Student: A phenylalanine on a helix, with cysteines and acidic residues nearby, marks this site on CowN, a cyanobacterial protein that sustains nitrogen fixation. Our binder is a nanobody.

The target is: MSQQNINRYISFEGTDCEEKSCRIIDYIKQYIENPPHPSRWSNYFRDKLESSLALGQDELFVVCSQMNNVRSLFREYKNTEALNLLEQVEEDCC

The starting design is: QVQLVESGGGLVQAGGSLRLSCAASGSIFRINVMGWYRQAPGKQRELVAAITRGERTNYADSVKGRFTLSRDNAKNTVYLQMNSLKPEDTAVYYCNVESEDSYWGQGTQVTVSS

A model of the two together, with the target as the first chain:
Amino acid sequence: MSQQNINRYISFEGTDCEEKSCRIIDYIKQYIENPPHPSRWSNYFRDKLESSLALGQDELFVVCSQMNNVRSLFREYKNTEALNLLEQVEEDCC
Amino acid sequence: QVQLVESGGGLVQAGGSLRLSCAASGSIFRINVMGWYRQAPGKQRELVAAITRGERTNYADSVKGRFTLSRDNAKNTVYLQMNSLKPEDTAVYYCNVESEDSYWGQGTQVTVSS
Repeated sequence: MSQQNINRYISFEGTDCEEKSCRIIDYIKQYIENPPHPSRWSNYFRDKLESSLALGQDELFVVCSQMNNVRSLFREYKNTEALNLLEQVEEDCC
Repeated sequence: QVQLVESGGGLVQAGGSLRLSCAASGSIFRINVMGWYRQAPGKQRELVAAITRGERTNYADSVKGRFTLSRDNAKNTVYLQMNSLKPEDTAVYYCNVESEDSYWGQGTQVTVSS
């Protein structure tokens, strides 16, 4: 019988929060790199995200601790898909 | 509005311990993240430790194994037990609470002498 790493199975099961948080971070990075228009929020996250990740903070913690600022960024750029995902993360993962 | 009451800072010798606490009160009681940041002179404010409502924790690498964060959701209070303190832990420590808005405490000085 092939022995698979049981810890890796457990880690993959029930980790929607980590995956969703990574997707939120990807949206933020897109707005940092290619802002559709000038924004205080895209400028804020350019500095904040780089320093947070350099300190080793995980993506879920960054999203949970910056929830209101992330919401403001997504509202300003009217990204309803990102907003819906953000609300799922807040409800289920924070 | 949310009010933050911080306590527990002070002066200690290296190797000593301090316990910080921060209680949040006011019109909003759902709090996503509570935690502590610190700022030493000439440095940027940095995360020390934070905890979600579900008690997921995140610690700065420099404090892992020495600091322990815990949270009482019924009292909206967060506690930071700081053990094996080092001079490089010297900073102003700020309570942070993330709810509908972000709230910051006034800061409490922690000074660790060698």

Tutor: All structures and outcomes here are computed, with no lab measurement behind them. Numbering runs sequentially along each chain, not by an antibody scheme. Changes are always in the binder, and the residues they contact are the target's.

Student: In CDR2, Arg53 rests on Cys94 and bonds with it backbone to backbone. In CDR3, Glu100 has a backbone hydrogen bond with Asn68. Do arginine 53 to serine and glutamate 100 to aspartate disrupt association?

Tutor: Yes, association is predicted to suffer. No reliable pose emerges, so contacts cannot say which change is responsible.

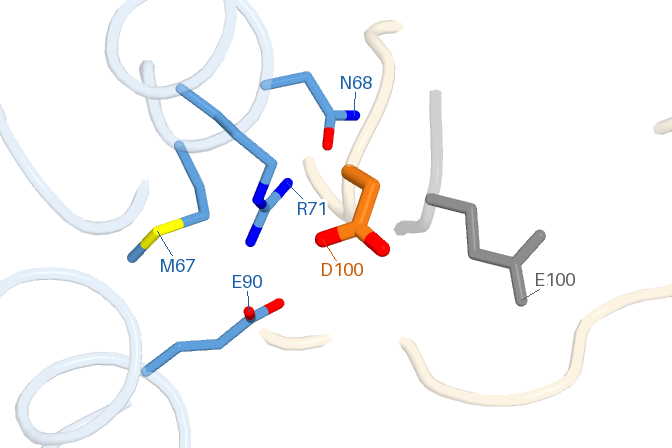
Glutamate 100 to aspartate, laid onto the earlier pose near Asn68 and Arg71, with the old side chain gray, the new one orange and target residues blue. The close-ups each come from a single predicted structure, whose polar contacts are dashed; the text counts only contacts that most of the models share.

Student: Asn32, in CDR1, hydrogen-bonds to Glu90 and touches Cys94. Does asparagine 32 to glutamate, again with arginine 53 to serine, make a better binder?

Tutor: No, a worse one in the prediction. Ser53 still bonds to Cys94's backbone, but Glu32 loses Glu90 and only grazes Cys64 and Ser65. Repulsion between the glutamates may contribute.

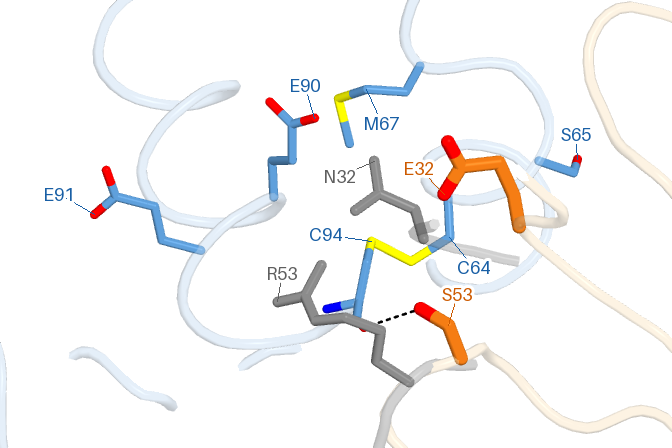
Asparagine 32 to glutamate and arginine 53 to serine, with Cys64, Ser65, Glu90 and Cys94.

Student: Glu98, in CDR3, lies against Ser65, and Glu100 meets Asn68. Do glutamate 98 to phenylalanine and glutamate 100 to arginine favour binding or disfavour it?

Tutor: They are predicted to disfavour it strongly, and the pose becomes uncertain. The loop may need its acidity, or lack room for these bulkier side chains.

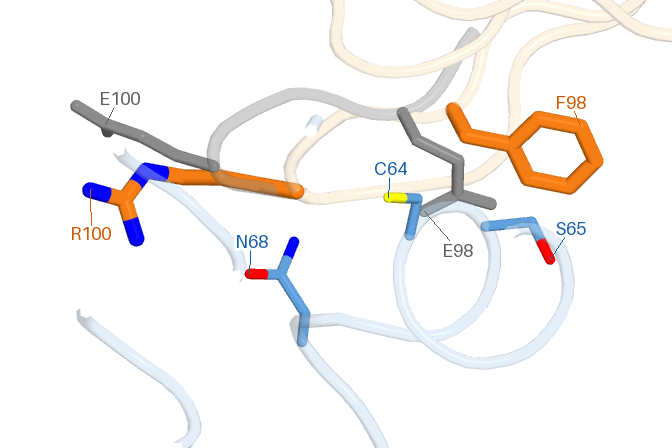
Glutamate 98 to phenylalanine and glutamate 100 to arginine, with Cys64, Ser65 and Asn68.

Student: Arg30, in CDR1, brushes Glu91, and Asn58, in CDR2, sits on Phe61. Will arginine 30 to lysine and asparagine 58 to arginine let the binder engage more strongly?

Tutor: Yes, more strongly, as modelled. Lys30 lies against Glu90 and forms a salt bridge with Glu91. Arg58 keeps Phe61 and pairs with the target's Asp58, though the binder's Arg56 loses its bridge to Glu18. Both new positive charges reach acids, which probably helps. Both are carried forward.

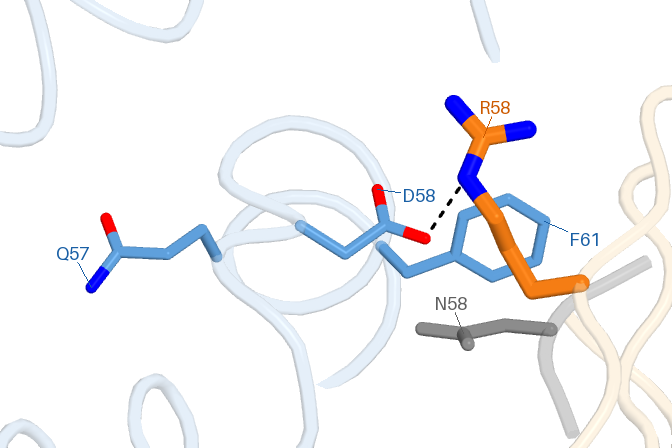
Asparagine 58 to arginine, with the target's Gln57, Asp58 and Phe61.

Student: Arg58 now holds Asp58 and Phe61, while Asp101, in CDR3, hardly reaches Asn68. Rate arginine 58 to tyrosine with aspartate 101 to methionine.

Tutor: Predicted to be neutral, so neither is kept. The pose shifts, Tyr58 covers the same residues without the salt bridge, and Met101 stays peripheral. That bridge seems dispensable here.

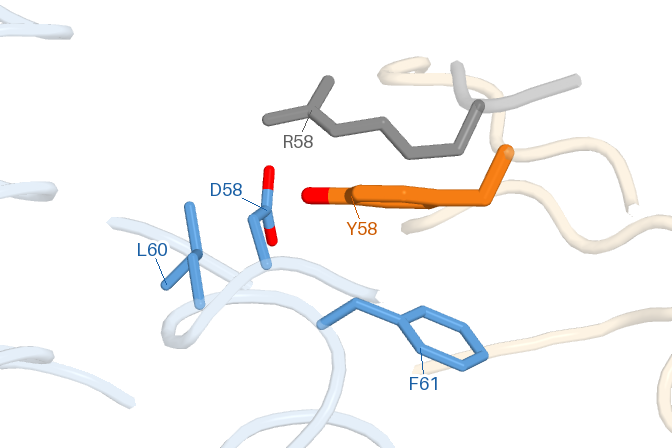
Arginine 58 to tyrosine, with the target's Asp58, Leu60 and Phe61.

Student: Asn32 touches Cys64 and Cys94 and bonds to Glu90; Glu98 still rests on Ser65. What happens to binding with asparagine 32 to tyrosine and glutamate 98 to aspartate?

Tutor: Predicted binding improves. Tyr32 retains the Glu90 hydrogen bond and spreads over Cys64, Met67 and Glu90. Asp98 keeps Ser65 and gains a salt bridge with Lys48. A ring suits those sulfur-bearing side chains, but either change could account for the gain. Both join the best design so far.

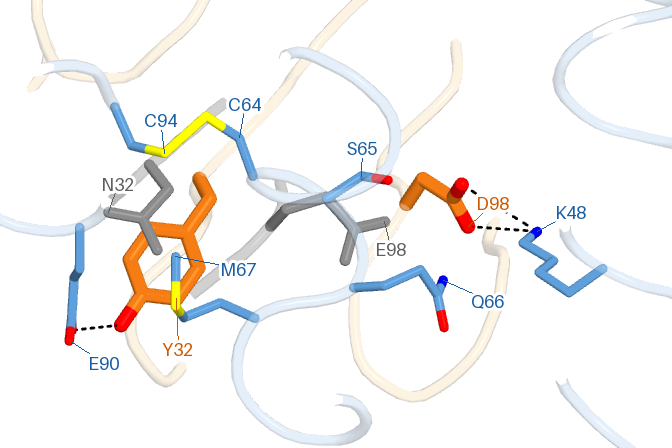
Asparagine 32 to tyrosine and glutamate 98 to aspartate, with Lys48, Cys64, Ser65, Met67 and Glu90.

Student: Thr52, in CDR2, nestles against Phe61 and Cys94. Does threonine 52 to aspartate disrupt association?

Tutor: Yes, severely in the prediction, leaving no dependable pose. Burying a charge beside an aromatic ring is probably costly, and Cys94 ends the target sequence shown, so its terminal carboxylate could repel aspartate too.

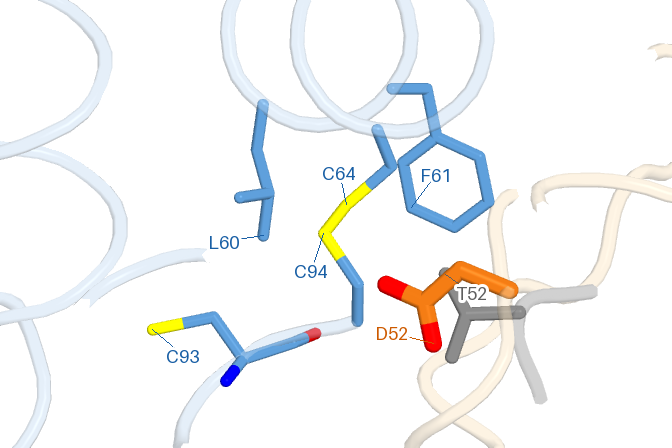
Threonine 52 to aspartate, laid onto the earlier pose near Phe61, Cys64 and Cys94.

Student: Arg58 currently bridges to Glu18 and Asp58 and touches Phe61. Glu100 bonds with Asn68 and Asn69. Do arginine 58 to asparagine and glutamate 100 to aspartate make a better binder?

Tutor: No, it is predicted to be about the same, and neither stays. Asn58 retains only Phe61, and Asp100 has no consistent partner. New hydrogen bonds from the binder's Asp98 and Ser99 may offset those losses.

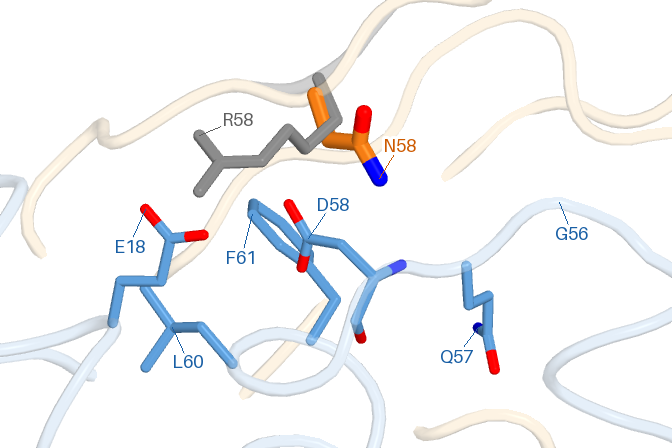
Arginine 58 to asparagine, with the target's Glu18, Asp58 and Phe61.

Student: Ala50, in CDR2, touches Phe61, and Ser99, in CDR3, has a backbone hydrogen bond with Gln66. Do alanine 50 to lysine and serine 99 to asparagine favour binding?

Tutor: They heavily disfavour predicted binding, and no convincing pose remains. A long, charged lysine may not fit where a methyl group meets the ring, though Asn99 could share the blame.

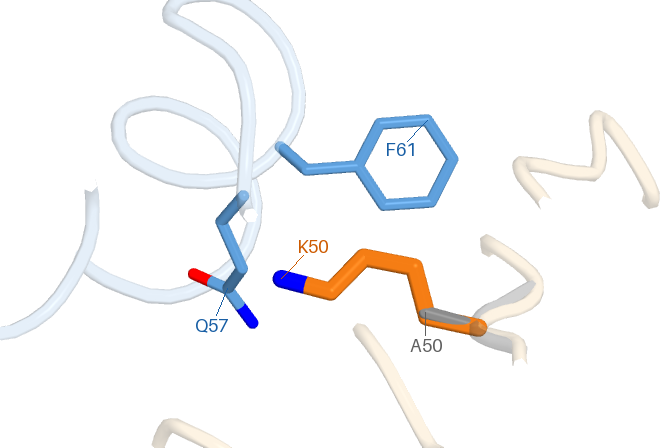
Alanine 50 to lysine, laid onto the earlier pose near Gln57 and Phe61.

Student: Back to Thr52, against Phe61 and Cys94. Will threonine 52 to valine let the binder engage more strongly?

Tutor: No, far less strongly, as computed. Val52 touches Cys64 and Cys94 but leaves Phe61, and the binder's Gly54 loses its backbone bond with Cys94. Valine is nearly threonine's shape, with a methyl replacing the hydroxyl. Together with the aspartate result, this suggests the position needs a small, uncharged, polar group.

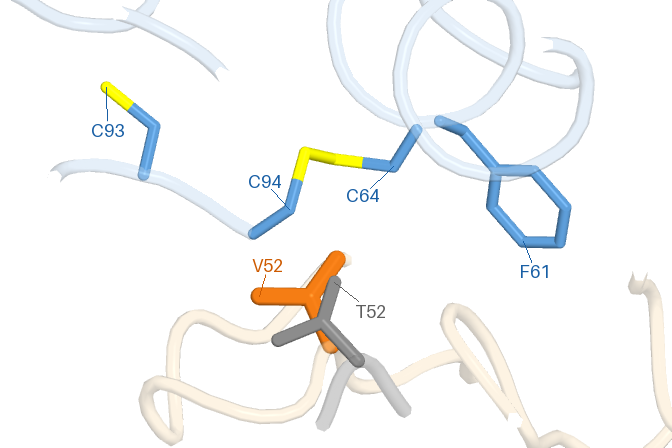
Threonine 52 to valine, with Phe61, Cys64, Cys93 and Cys94.

Student: Asp98 holds Lys48 and Ser65, and Glu100 holds Asn68 and Asn69. Rate aspartate 98 to glutamate with glutamate 100 to aspartate.

Tutor: Most likely harmful, by prediction. Glu98 keeps Ser65 but loses the Lys48 bridge, and Asp100 merely skims Asn68 and its neighbours. The charges are unchanged, so side-chain length probably matters in this loop.

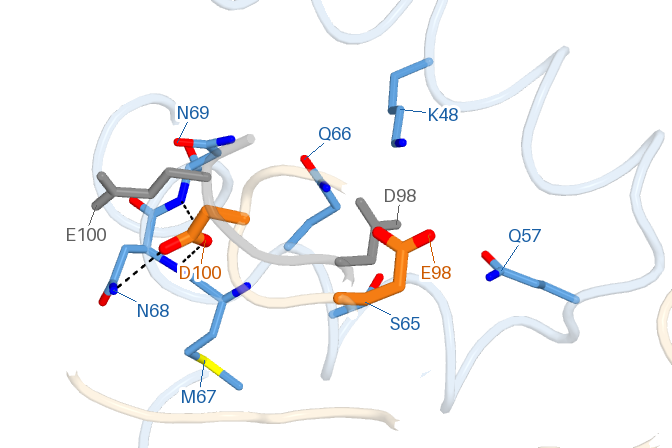
Aspartate 98 to glutamate and glutamate 100 to aspartate, with Lys48, Ser65, Asn68 and Asn69.

Student: Gly54, in CDR2, bonds backbone to backbone with Cys94. What happens to binding with glycine 54 to lysine?

Tutor: It is expected to improve, and Lys54 enters the best design so far. It lies along Asp92, Cys93 and Cys94 and hydrogen-bonds to Glu91's backbone. The binder's Thr52 also gains a bond to Cys93's backbone, although framework contacts with Leu55 and Gln57 are lost. A long, positive side chain plausibly complements this acidic end of the target.

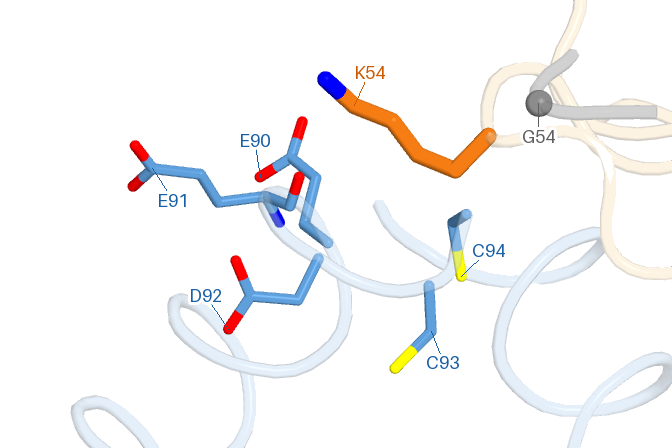
Glycine 54 to lysine, with Glu91, Asp92, Cys93 and Cys94.

Student: Arg58 now bonds to the backbone of the target's Gly56 and touches Gln57, Asp58 and Phe61. Glu100 bonds with Ser65, Gln66 and Asn68. Do arginine 58 to tyrosine and glutamate 100 to aspartate disrupt association?

Tutor: Yes, the predicted association weakens. Neither new residue keeps a lasting contact. Each change appeared earlier in a neutral variant, so their cost may depend on the surrounding design.

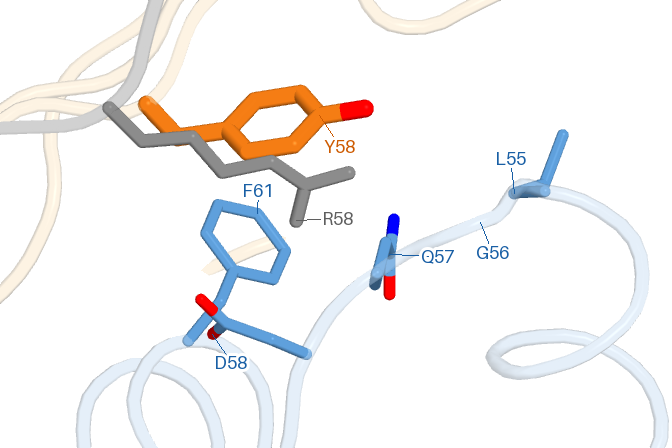
Arginine 58 to tyrosine, with the target's Gly56, Gln57, Asp58 and Phe61.

Student: Arg56, in CDR2, lies against Cys17, Leu60 and Cys93, and Arg58 is as just described. Do arginine 56 to serine and arginine 58 to tyrosine make a better binder?

Tutor: No, a much worse one in the model. Ser56 scarcely reaches Leu60 and Cys93, and Tyr58 keeps only the bond to the target's Gly56. Serine is probably too small to cover that nonpolar patch, though both changes remove packing.

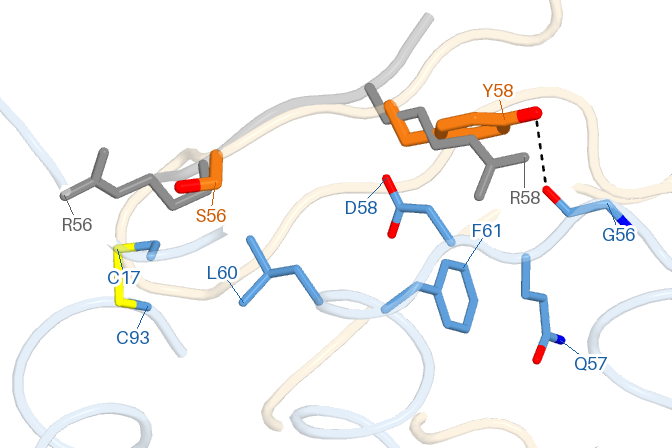
Arginine 56 to serine and arginine 58 to tyrosine, with the target's Cys17, Gly56, Leu60, Phe61 and Cys93.

Student: Ile51, also in CDR2, only grazes Phe61, and Arg56 covers that same patch. Do isoleucine 51 to valine and arginine 56 to isoleucine favour binding or disfavour it?

Tutor: They favour it in the prediction, and both are kept. Val51 remains marginal, while Ile56 covers Cys17, Leu60 and Cys93. The framework's Tyr37 and Leu47 regain their contacts around Leu55 and Gln57. The patch seems to want hydrocarbon bulk more than charge, although Val51 may contribute.

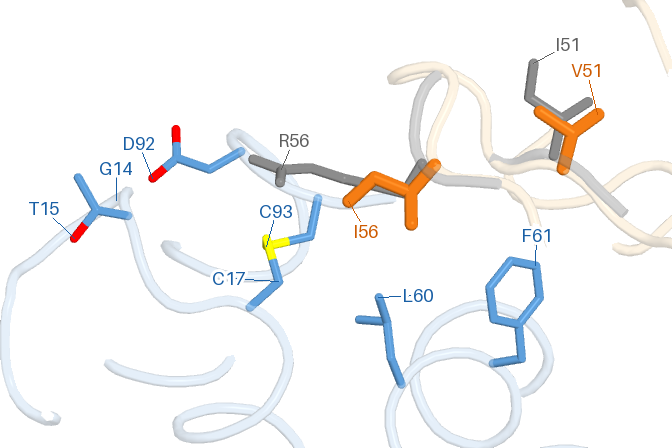
Isoleucine 51 to valine and arginine 56 to isoleucine, with Cys17, Leu60, Phe61 and Cys93.

Student: Lys54 holds Glu91, Asp92 and Cys93. Arg58 bridges to Glu18 and Asp58 and touches Phe61. Will lysine 54 to glycine and arginine 58 to tryptophan let the binder engage more strongly?

Tutor: No, predicted engagement is far weaker. Gly54 just brushes Cys94, and the binder's Thr52 loses its bond to Cys93. Trp58 reaches Leu55, Gln57 and Phe61 but gives up the salt bridges. Since Lys54 helped on its own, removing it probably explains part of the drop.

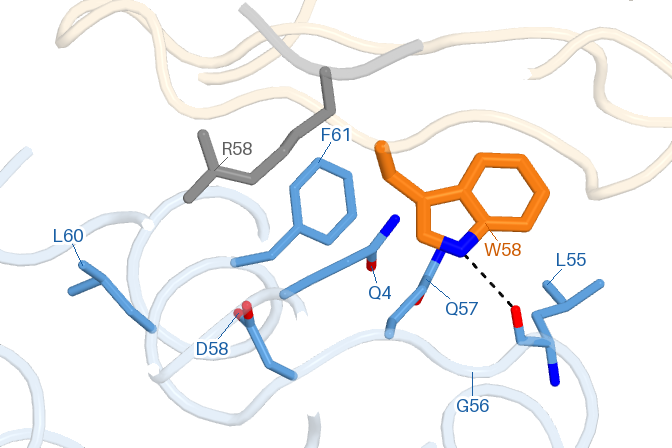
Lysine 54 to glycine and arginine 58 to tryptophan, with the target's Leu55, Gln57, Asp58 and Phe61.

Student: Which design is best overall?

Tutor: The variant that added Val51 and Ile56 to Lys30, Tyr32, Lys54, Arg58 and Asp98. It is predicted to bind far better than the start, with a confidently modelled interface.

Its sequence is: QVQLVESGGGLVQAGGSLRLSCAASGSIFKIYVMGWYRQAPGKQRELVAAVTRKEITRYADSVKGRFTLSRDNAKNTVYLQMNSLKPEDTAVYYCNVDSEDSYWGQGTQVTVSS

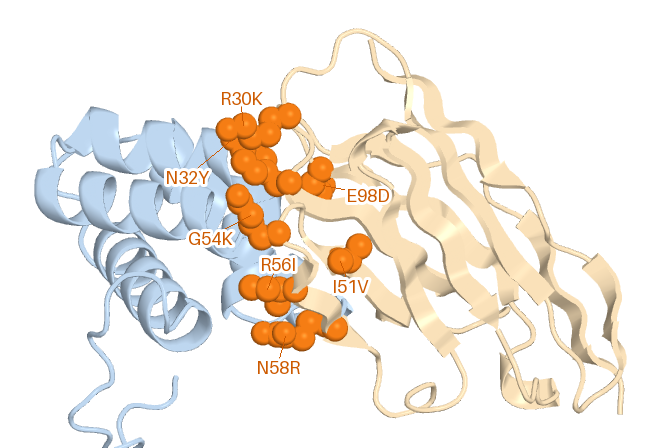
The final complex, with the target pale blue, the binder pale orange and side chains that differ from the start as orange spheres.

Student: So what does this target want from a binder?

Tutor: The predictions favour compact residues around its Phe61: the binder's Val33, Ala50 and especially Thr52, whose hydroxyl seems important. They favour an aromatic hydrogen-bonder at 32 for Cys64, Met67 and Glu90, and nonpolar bulk at 56 for Cys17, Leu60 and Cys93. The framework's Tyr37, Arg45 and Leu47 meet Leu55.

Positive side chains suit the acidic edges: lysines at 30 and 54 for the stretch from Glu90 to Asp92, and arginine at 58 for Glu18 and Asp58, though 58 sometimes tolerates substitutes. CDR3 fares best with aspartate at 98, against Ser65, and glutamate at 100.

The clearest things to avoid are aspartate or valine at 52. On evidence from paired changes, the predictions also argue against glutamate at 32, lysine at 50, serine at 53 or 56, and bulky replacements for the acids at 98 and 100.